# Side-chain replacements in a minibinder against a MaoC-like protein

The target is a putative MaoC-like protein from Roseobacteraceae.

Target sequence: MNLSPGRYGYHDLASGDCLVTGARVISAELIDDFARVSGDTYEIHMSDAAAQAKGFERRVAHGLLVLAVIDGLKNNAPARFDALASLGWTWRFVAPVLVGDTISARFVIREKRLTANGKRGITKITAQAMNQHGAIVQEGENGLIFDL

Starting binder sequence: PSESEKELKIFQILFEAYEKFYEKNKNNPEKLKALIAILLVGIIILAKLADKVKDEELRKRITEANDKYVVLRREAKHRLEALQ

Computed backbone of the complex, before any changes:
Amino acid sequence: MNLSPGRYGYHDLASGDCLVTGARVISAELIDDFARVSGDTYEIHMSDAAAQAKGFERRVAHGLLVLAVIDGLKNNAPARFDALASLGWTWRFVAPVLVGDTISARFVIREKRLTANGKRGITKITAQAMNQHGAIVQEGENGLIFDL
Amino acid sequence: PSESEKELKIFQILFEAYEKFYEKNKNNPEKLKALIAILLVGIIILAKLADKVKDEELRKRITEANDKYVVLRREAKHRLEALQ
């Protein structure tokens, strides 16, 4: 069920609850900024010509840029997980994301458990990144830890 | 049945009573506040019960009961906000 606007602590969440994000355009400037920050200037990210030589329609966004974007969209969505921290990601790049594509994401609570000392809760969350056509371009899991 | 399964069945019976209480009292702010509080107690107990059970099918059933308590409490909170 899609979560309404608000902040959700561990005991506010049920299995199957879904956080839906807004959207962001993956602009050339955004790709350039990520190349500068990360140092990843591989040619398919930096020019249409290089990308086209490799069989892509135009410049390809860094896979990790898209993951960073959806994490930012999650943290600024109307519904928010009131978590302490991310425990990490298991993540796959399923399809290329091209300059000018629009990215949004959805996050679904799959599992909940308490830590051994009972002071915190951990959720396993499945996540999907989608483009402007609704196609899944990236997917995986995110672990979040919550104060109780 | 195990002690954990007996406890689960108690909370499932209580849940049916809490649903009826909600429907009867959903226009009464004081009764909603009481329901919101008691549902949280159930949520915490069921979470602890699920965490200690090794049988994965029983754990799944306990988690499903916990999820129902969470959803009802969220609905009661939204209803209370709408009355204020």
């Amino acid at each position: 069920m899609n979560l309404s606007p608000g902040r959700y602590g561990y005991h506010d969440l049920a299995s199957g609850d879904c956080l839906v994000t807004g959207a962001r355009v993956i602009s050339a400037e955004l790709i350039d900024d990520f190349a500068r920050v990360s140092g990843d200037t591989y040619e398919i990210h930096m020019s249409d010509a290089a990308a086209q030589a490799k069989g892509f329609e135009r410049r390809v966004a860094h896979g990790l840029l898209v993951l960073a974007v959806i994490d930012g969209l999650k943290n600024n969505a109307p519904a928010r997980f009131d978590a302490l921290a991310s425990l990490g990601w298991t993540w796959r790049f399923v399809a290329p994301v091209l300059v000018g594509d629009t990215i949004s994401a959805r996050f679904v609570i799959r599992e909940k458990r308490l830590t051994a000392n009972g002071k915190r809760g951990i959720t396993k969350i499945t996540a999907q990144a989608m483009n402007q056509h609704g196609a899944i371009v990236q997917e995986g899991e995110n672990g979040l830890i919550f104060d109780l | 049945p195990s002690e954990s399964e007996k406890e689960l069945k108690i909370f499932q019976i209580l849940f049916e009573a809490y649903e009826k209480f909600y429907e009867k009292n959903k226009n009464n702010p004081e009764k909603l506040k009481a329901l919101i509080a008691i549902l949280l107690v159930g949520i915490i107990i069921l979470a602890k019960l699920a965490d200690k059970v090794k049988d994965e099918e029983l754990r799944k059933r306990i988690t499903e009961a916990n999820d129902k308590y969470v959803v009802l409490r969220r609905e009661a909170k939204h209803r209370l906000e709408a009355l204020q």

All structures and effects here are computed predictions, with nothing measured in the laboratory.

## Trial 1

The binder takes Ile43Val + Asp67Met + Val70Glu, and predicted binding is far weaker than at the start. Originally, Ile43 rests against target His11, Val70 covers target Asp12, Leu13 and Ala14, and Asp67 hydrogen-bonds to target Ser15 while forming a salt bridge with target Lys112. The variant cannot be placed reliably. Losing that bridge and putting a carboxylate near target Asp12 are both plausible causes. The starting design remains the current lead.

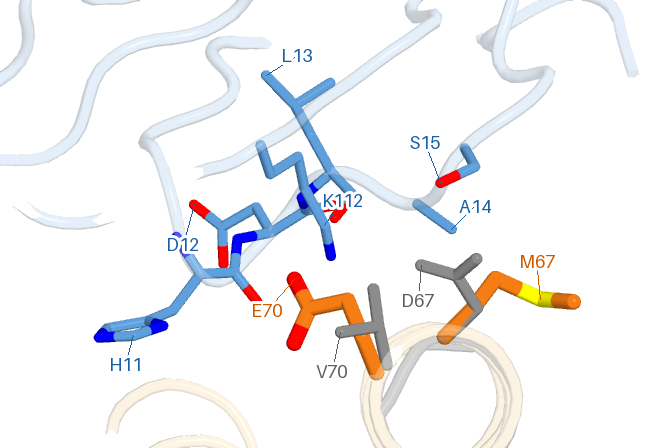
Asp67Met and Val70Glu are overlaid on the earlier pose near target Asp12, Ser15 and Lys112, with old side chains gray, new ones orange and target residues blue. Each close-up shows one of several predicted models, with close polar atoms joined by dashes; the text follows the consensus of the predictions, so the two can differ.

## Trial 2

Asp51Asn, in the binder's second helix, has a positive predicted effect. The asparagine keeps the aspartate's contact with target Leu114 and adds a hydrogen bond to the backbone of target Thr115, while binder Ala47 also settles against Leu114. An amide can donate a hydrogen bond where a carboxylate cannot, which may suit this stretch of backbone. The replacement is carried forward.

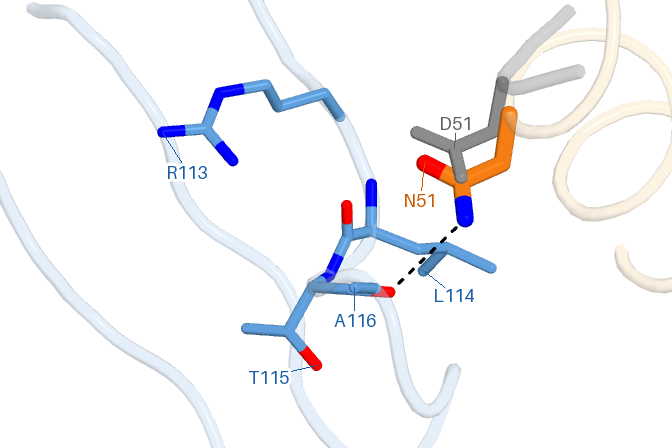
Asp51Asn is shown beside target Leu114, Thr115 and Ala116.

## Trial 3

With Leu40Tyr + Val41Lys, predicted binding is stronger. Tyr40, on the second helix, only grazes target His11, as the leucine did, and neither residue at binder position 41 makes a lasting contact. The contacts leave this gain unexplained. Both replacements join the current lead.

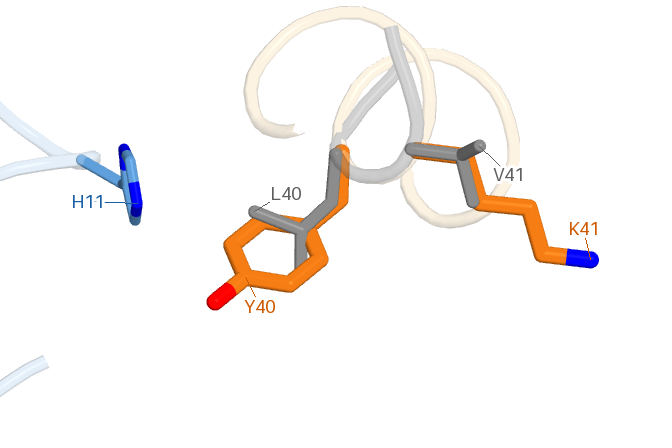
Leu40Tyr and Val41Lys appear with target His11.

## Trial 4

Ile43Asn + Asn51Asp makes predicted binding much weaker. Binder position 43 nearly lets go of target His11, and position 51 trades its hydrogen bond to the target's Thr115 backbone for one to the Leu114 backbone. Binder Ala47 loses target Leu114, and binder Thr63 and Asn66 lose target Lys112. New contacts from binder Tyr40 and Arg73 to His11 apparently do not compensate. Undoing trial 2 probably contributes, as may the loss of nonpolar surface at 43. Neither replacement is kept.

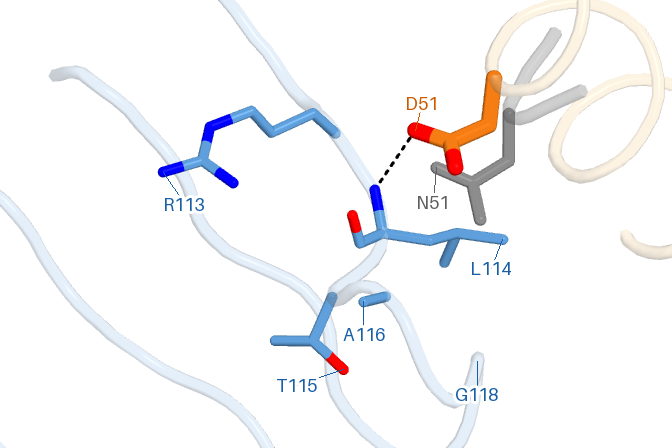
Asn51Asp is drawn against target Arg113, Leu114 and Thr115.

## Trial 5

The predicted effect of Tyr40His + Ile44Val + Arg74Val is strongly negative. In the current lead, Tyr40 brushes target His11 and Ile44 packs against it, while Arg74, on the third helix, pairs with target Asp17 and hydrogen-bonds to the backbone of target Asp12. A valine side chain can do neither of the arginine's jobs, but with three changes and no dependable pose, that is only a suspicion. The variant is dropped.

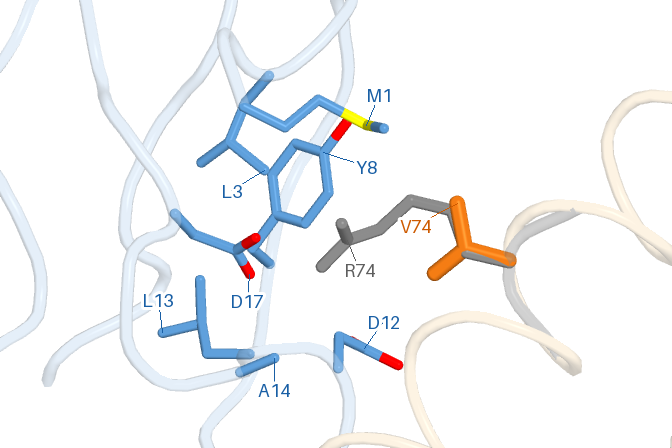
Arg74Val is superimposed on the earlier pose near target Tyr8, Asp12 and Asp17.

## Trial 6

Asp67Pro gives weaker predicted binding. The aspartate lies against target Ala14 and Ser15, hydrogen-bonds to the serine's backbone and side chain, and pairs with target Lys112. Proline only skims Ala14 and Ser15, and binder Thr63 loses its contact with Lys112. The missing polar bonds are a likely cause, and proline may also strain the third helix. Asp67 stays.

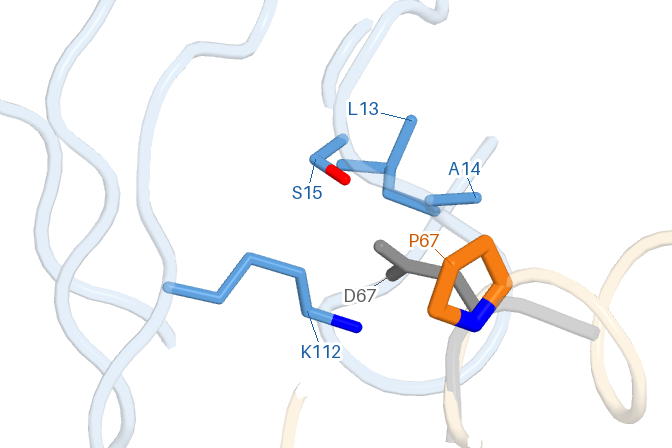
Asp67Pro is shown with target Ala14, Ser15 and Lys112.

## Trial 7

After Glu81Ala, predicted binding is essentially unchanged. This position lies near the end of the binder's third helix, where neither side chain engages the target consistently, so a neutral result makes sense. The current lead keeps Glu81.

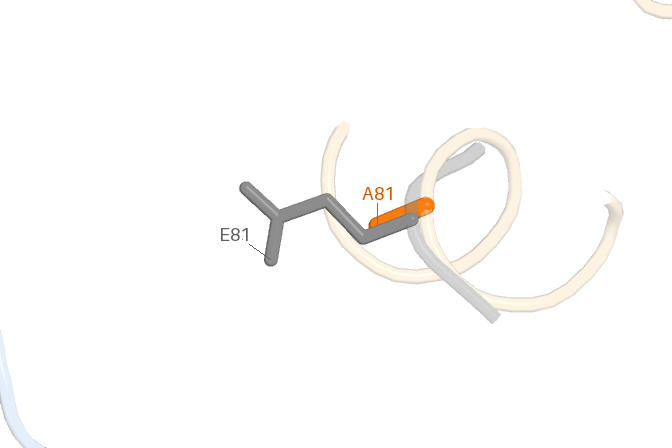
Glu81Ala appears with no target residue close enough to draw.

## Trial 8

For Lys48Asp + Glu56Thr + Arg74Tyr, the predicted effect is large and negative. Beforehand, Lys48 and Glu56 make only glancing contact with target Leu114 and Arg113, respectively, whereas Arg74 holds target Asp12 and Asp17. No trustworthy complex emerges for the variant, which is discarded. Suspicion again falls on losing the arginine's charge, although the other replacements cannot be cleared.

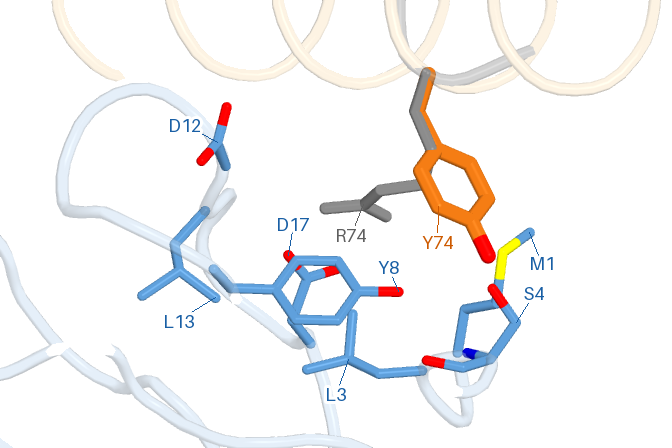
Arg74Tyr is laid over the earlier pose beside target Tyr8, Asp12 and Asp17.

## Trial 9

Ile10Thr + Ile13Lys + Ile44Val yields stronger predicted binding. Binder positions 10 and 13, in the first helix, have no persistent target contact before or after. Val44 retains the packing against target His11, and binder Tyr40 now packs there too. The shorter valine may let the tyrosine move in, though its role is not isolated. All three enter the current lead, which suggests that Ile44Val was not the main problem in trial 5.

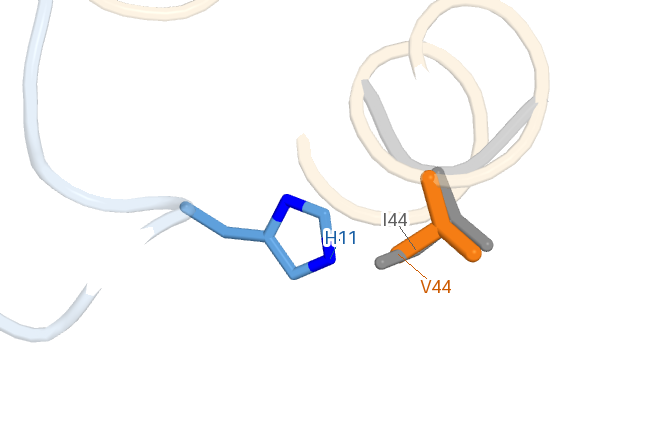
Ile44Val is drawn next to target His11.

## Trial 10

With Asn51Val + Asp67Lys, predicted binding becomes far weaker. Val51 still touches target Leu114 but loses the hydrogen bond to target Thr115. Lys67 keeps target Ala14 and the Ser15 backbone, yet gives up the serine's side chain and the salt bridge to target Lys112. Binder Asn66 also loses its hydrogen bond to Lys112. Repulsion between the two lysines may compound these losses, and the pair is rejected.

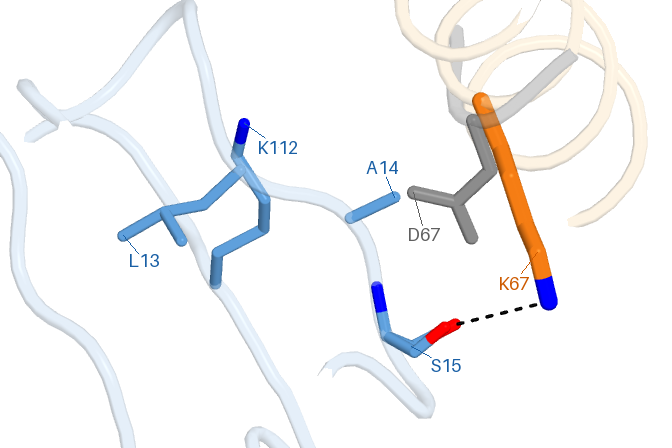
Asp67Lys appears among target Ala14, Ser15 and Lys112.

## Trial 11

Tyr40Thr + Arg73Ser + Arg74Leu has a sharply negative predicted effect. It removes the ring that lies against target His11, along with the arginines that pair with target Asp12 and Asp17. The variant's position on the target is uncertain, so new contacts cannot be read. Leaving both acidic residues without partners is probably costly. The current lead stands.

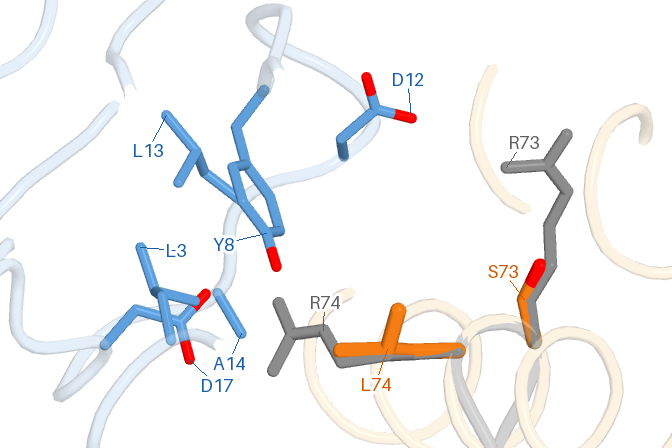
Arg73Ser and Arg74Leu are overlaid on the earlier pose near target Asp12 and Asp17.

## Trial 12

Under Ala37Met + Ala47Tyr + Asn51Asp, all on the second helix, predicted binding is much weaker. In the current lead, Ala37 has no regular target contact, Ala47 and Asn51 both meet target Leu114, and Asn51 bonds to target Thr115. The variant finds no convincing pose and is set aside. Tyrosine may be too bulky for position 47, and Asp51 again gives up the amide.

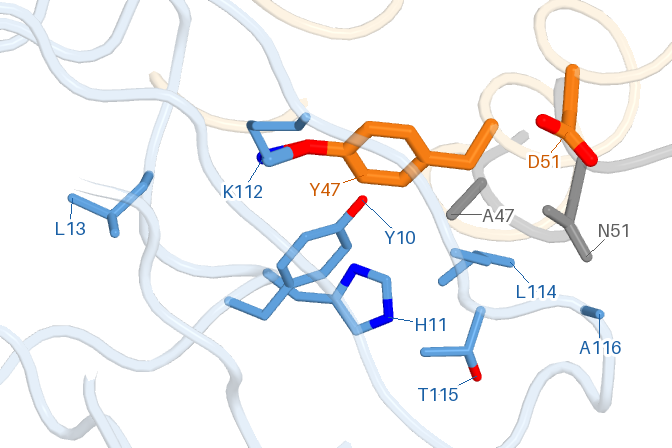
Ala47Tyr and Asn51Asp are shown with target Tyr10, Leu114 and Thr115.

## Trial 13

On its own, Ala47Leu makes predicted binding far weaker. Leucine keeps the contact with target Leu114 and also reaches target Tyr10. Elsewhere, binder Arg74 meets target Tyr8 and binder Lys77 pairs with target Asp12, but binder Asn51 loses its hydrogen bond to target Thr115. The larger side chain seems to shift how the binder sits, so added contacts need not mean a better fit. Ala47 is retained.

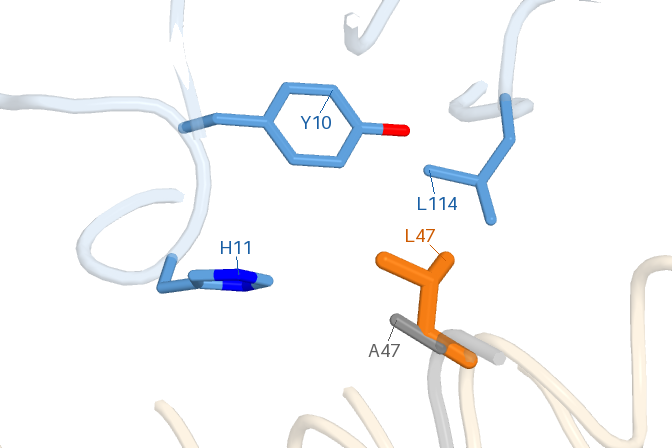
Ala47Leu is drawn with target Tyr10, His11 and Leu114.

## Trial 14

The predicted effect of Ala47Gly + Arg74Lys is heavily negative. Lacking the alanine's methyl group, Gly47 scarcely reaches target Leu114, and it may loosen the helix as well. Lys74 preserves the arginine's links to target Asp12 and Asp17 and adds contact with target Tyr8. This trial alone cannot apportion the loss, and neither replacement is adopted.

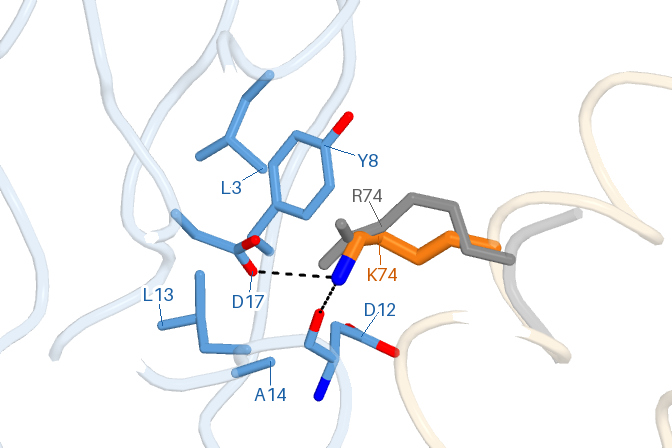
Arg74Lys is shown near target Tyr8, Asp12 and Asp17.

## Trial 15

Arg74Lys by itself leaves predicted binding weaker. Lysine again keeps the bond to the target's Asp12 backbone and the bridge to Asp17 while touching Tyr8, so no lost contact explains the decline. Arginine's broad guanidinium group may serve both partners with better geometry. The loss is smaller than in trial 14, implying that Gly47 carried its own cost. Arg74 remains.

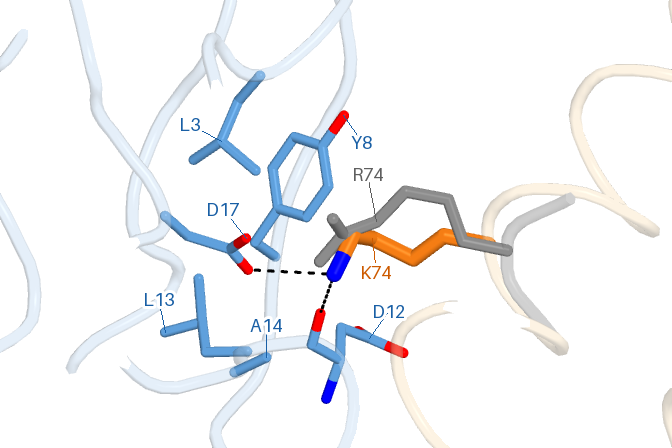
Arg74Lys appears with target Leu3, Tyr8, Asp12 and Asp17.

## Trial 16

Asn51His + Asp67Asn has a negative predicted effect. His51 keeps target Leu114 and Thr115 and adds packing and a backbone hydrogen bond at target Ala116, although binder Ala47 loses Leu114. Asn67 maintains the contacts with target Ala14 and Ser15 but cannot form the salt bridge to target Lys112. Either the missing charge or the disturbed packing could be responsible. The current lead is unchanged.

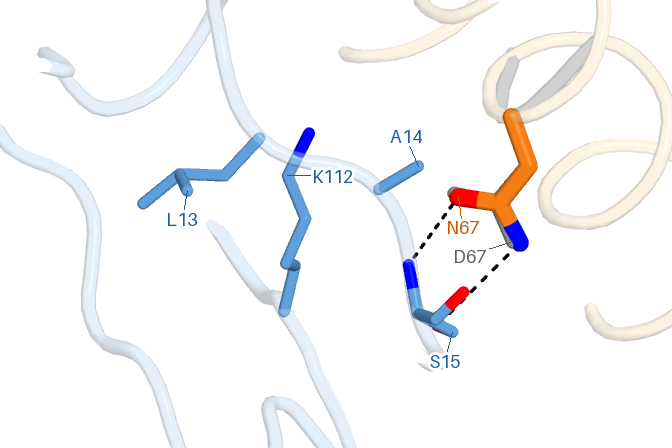
Asp67Asn is drawn beside target Ala14, Ser15 and Lys112.

## The final design and what the target wants

The best design comes from trial 9 and carries Ile10Thr + Ile13Lys + Leu40Tyr + Val41Lys + Ile44Val + Asp51Asn. Its predicted binding is far stronger than the starting design's, and its interface is modelled with confidence.

Final binder sequence: PSESEKELKTFQKLFEAYEKFYEKNKNNPEKLKALIAILYKGIVILAKLANKVKDEELRKRITEANDKYVVLRREAKHRLEALQ

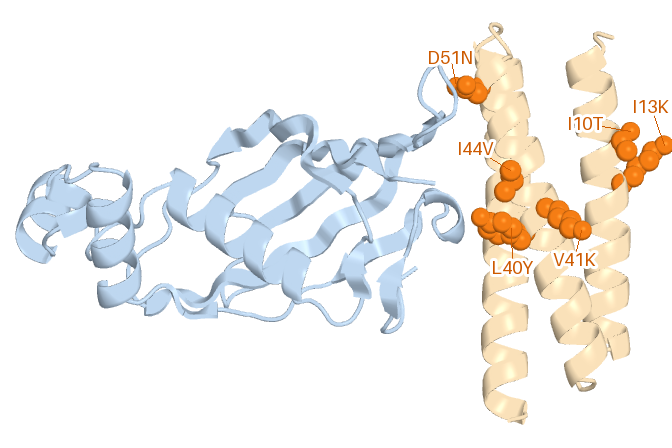
The final complex has the target in pale blue and the binder in pale orange, with side chains that differ from the start as orange spheres.

On the binder's second helix, the predictions favor aromatic and nonpolar side chains around target His11, supplied by Tyr40, Ile43 and Val44, although none was varied alone. Beside target Leu114 they favor alanine at position 47, where leucine appears too large and glycine too small. At 51, a neutral amide that bonds to the target's Thr115 backbone does better than a carboxylate.

On the third helix, they favor complementary charges: Asp67 for target Lys112, with hydrogen bonds to target Ser15; Arg73 for target Asp12; and arginine, in preference to lysine, at 74 for target Asp17. Among these, nonpolar Val70 covers target Asp12 through Ala14. Binder Thr63 and Asn66 also engage Lys112, and binder His78 hydrogen-bonds to target Ser4, though these three are untested.

The predictions argue against resizing binder Ala47 or replacing Asp67 or Arg74, since every variant that does so fares worse. Polar residues at 43 and acidic ones at 70 also look unfavorable, but that evidence comes only from combined replacements.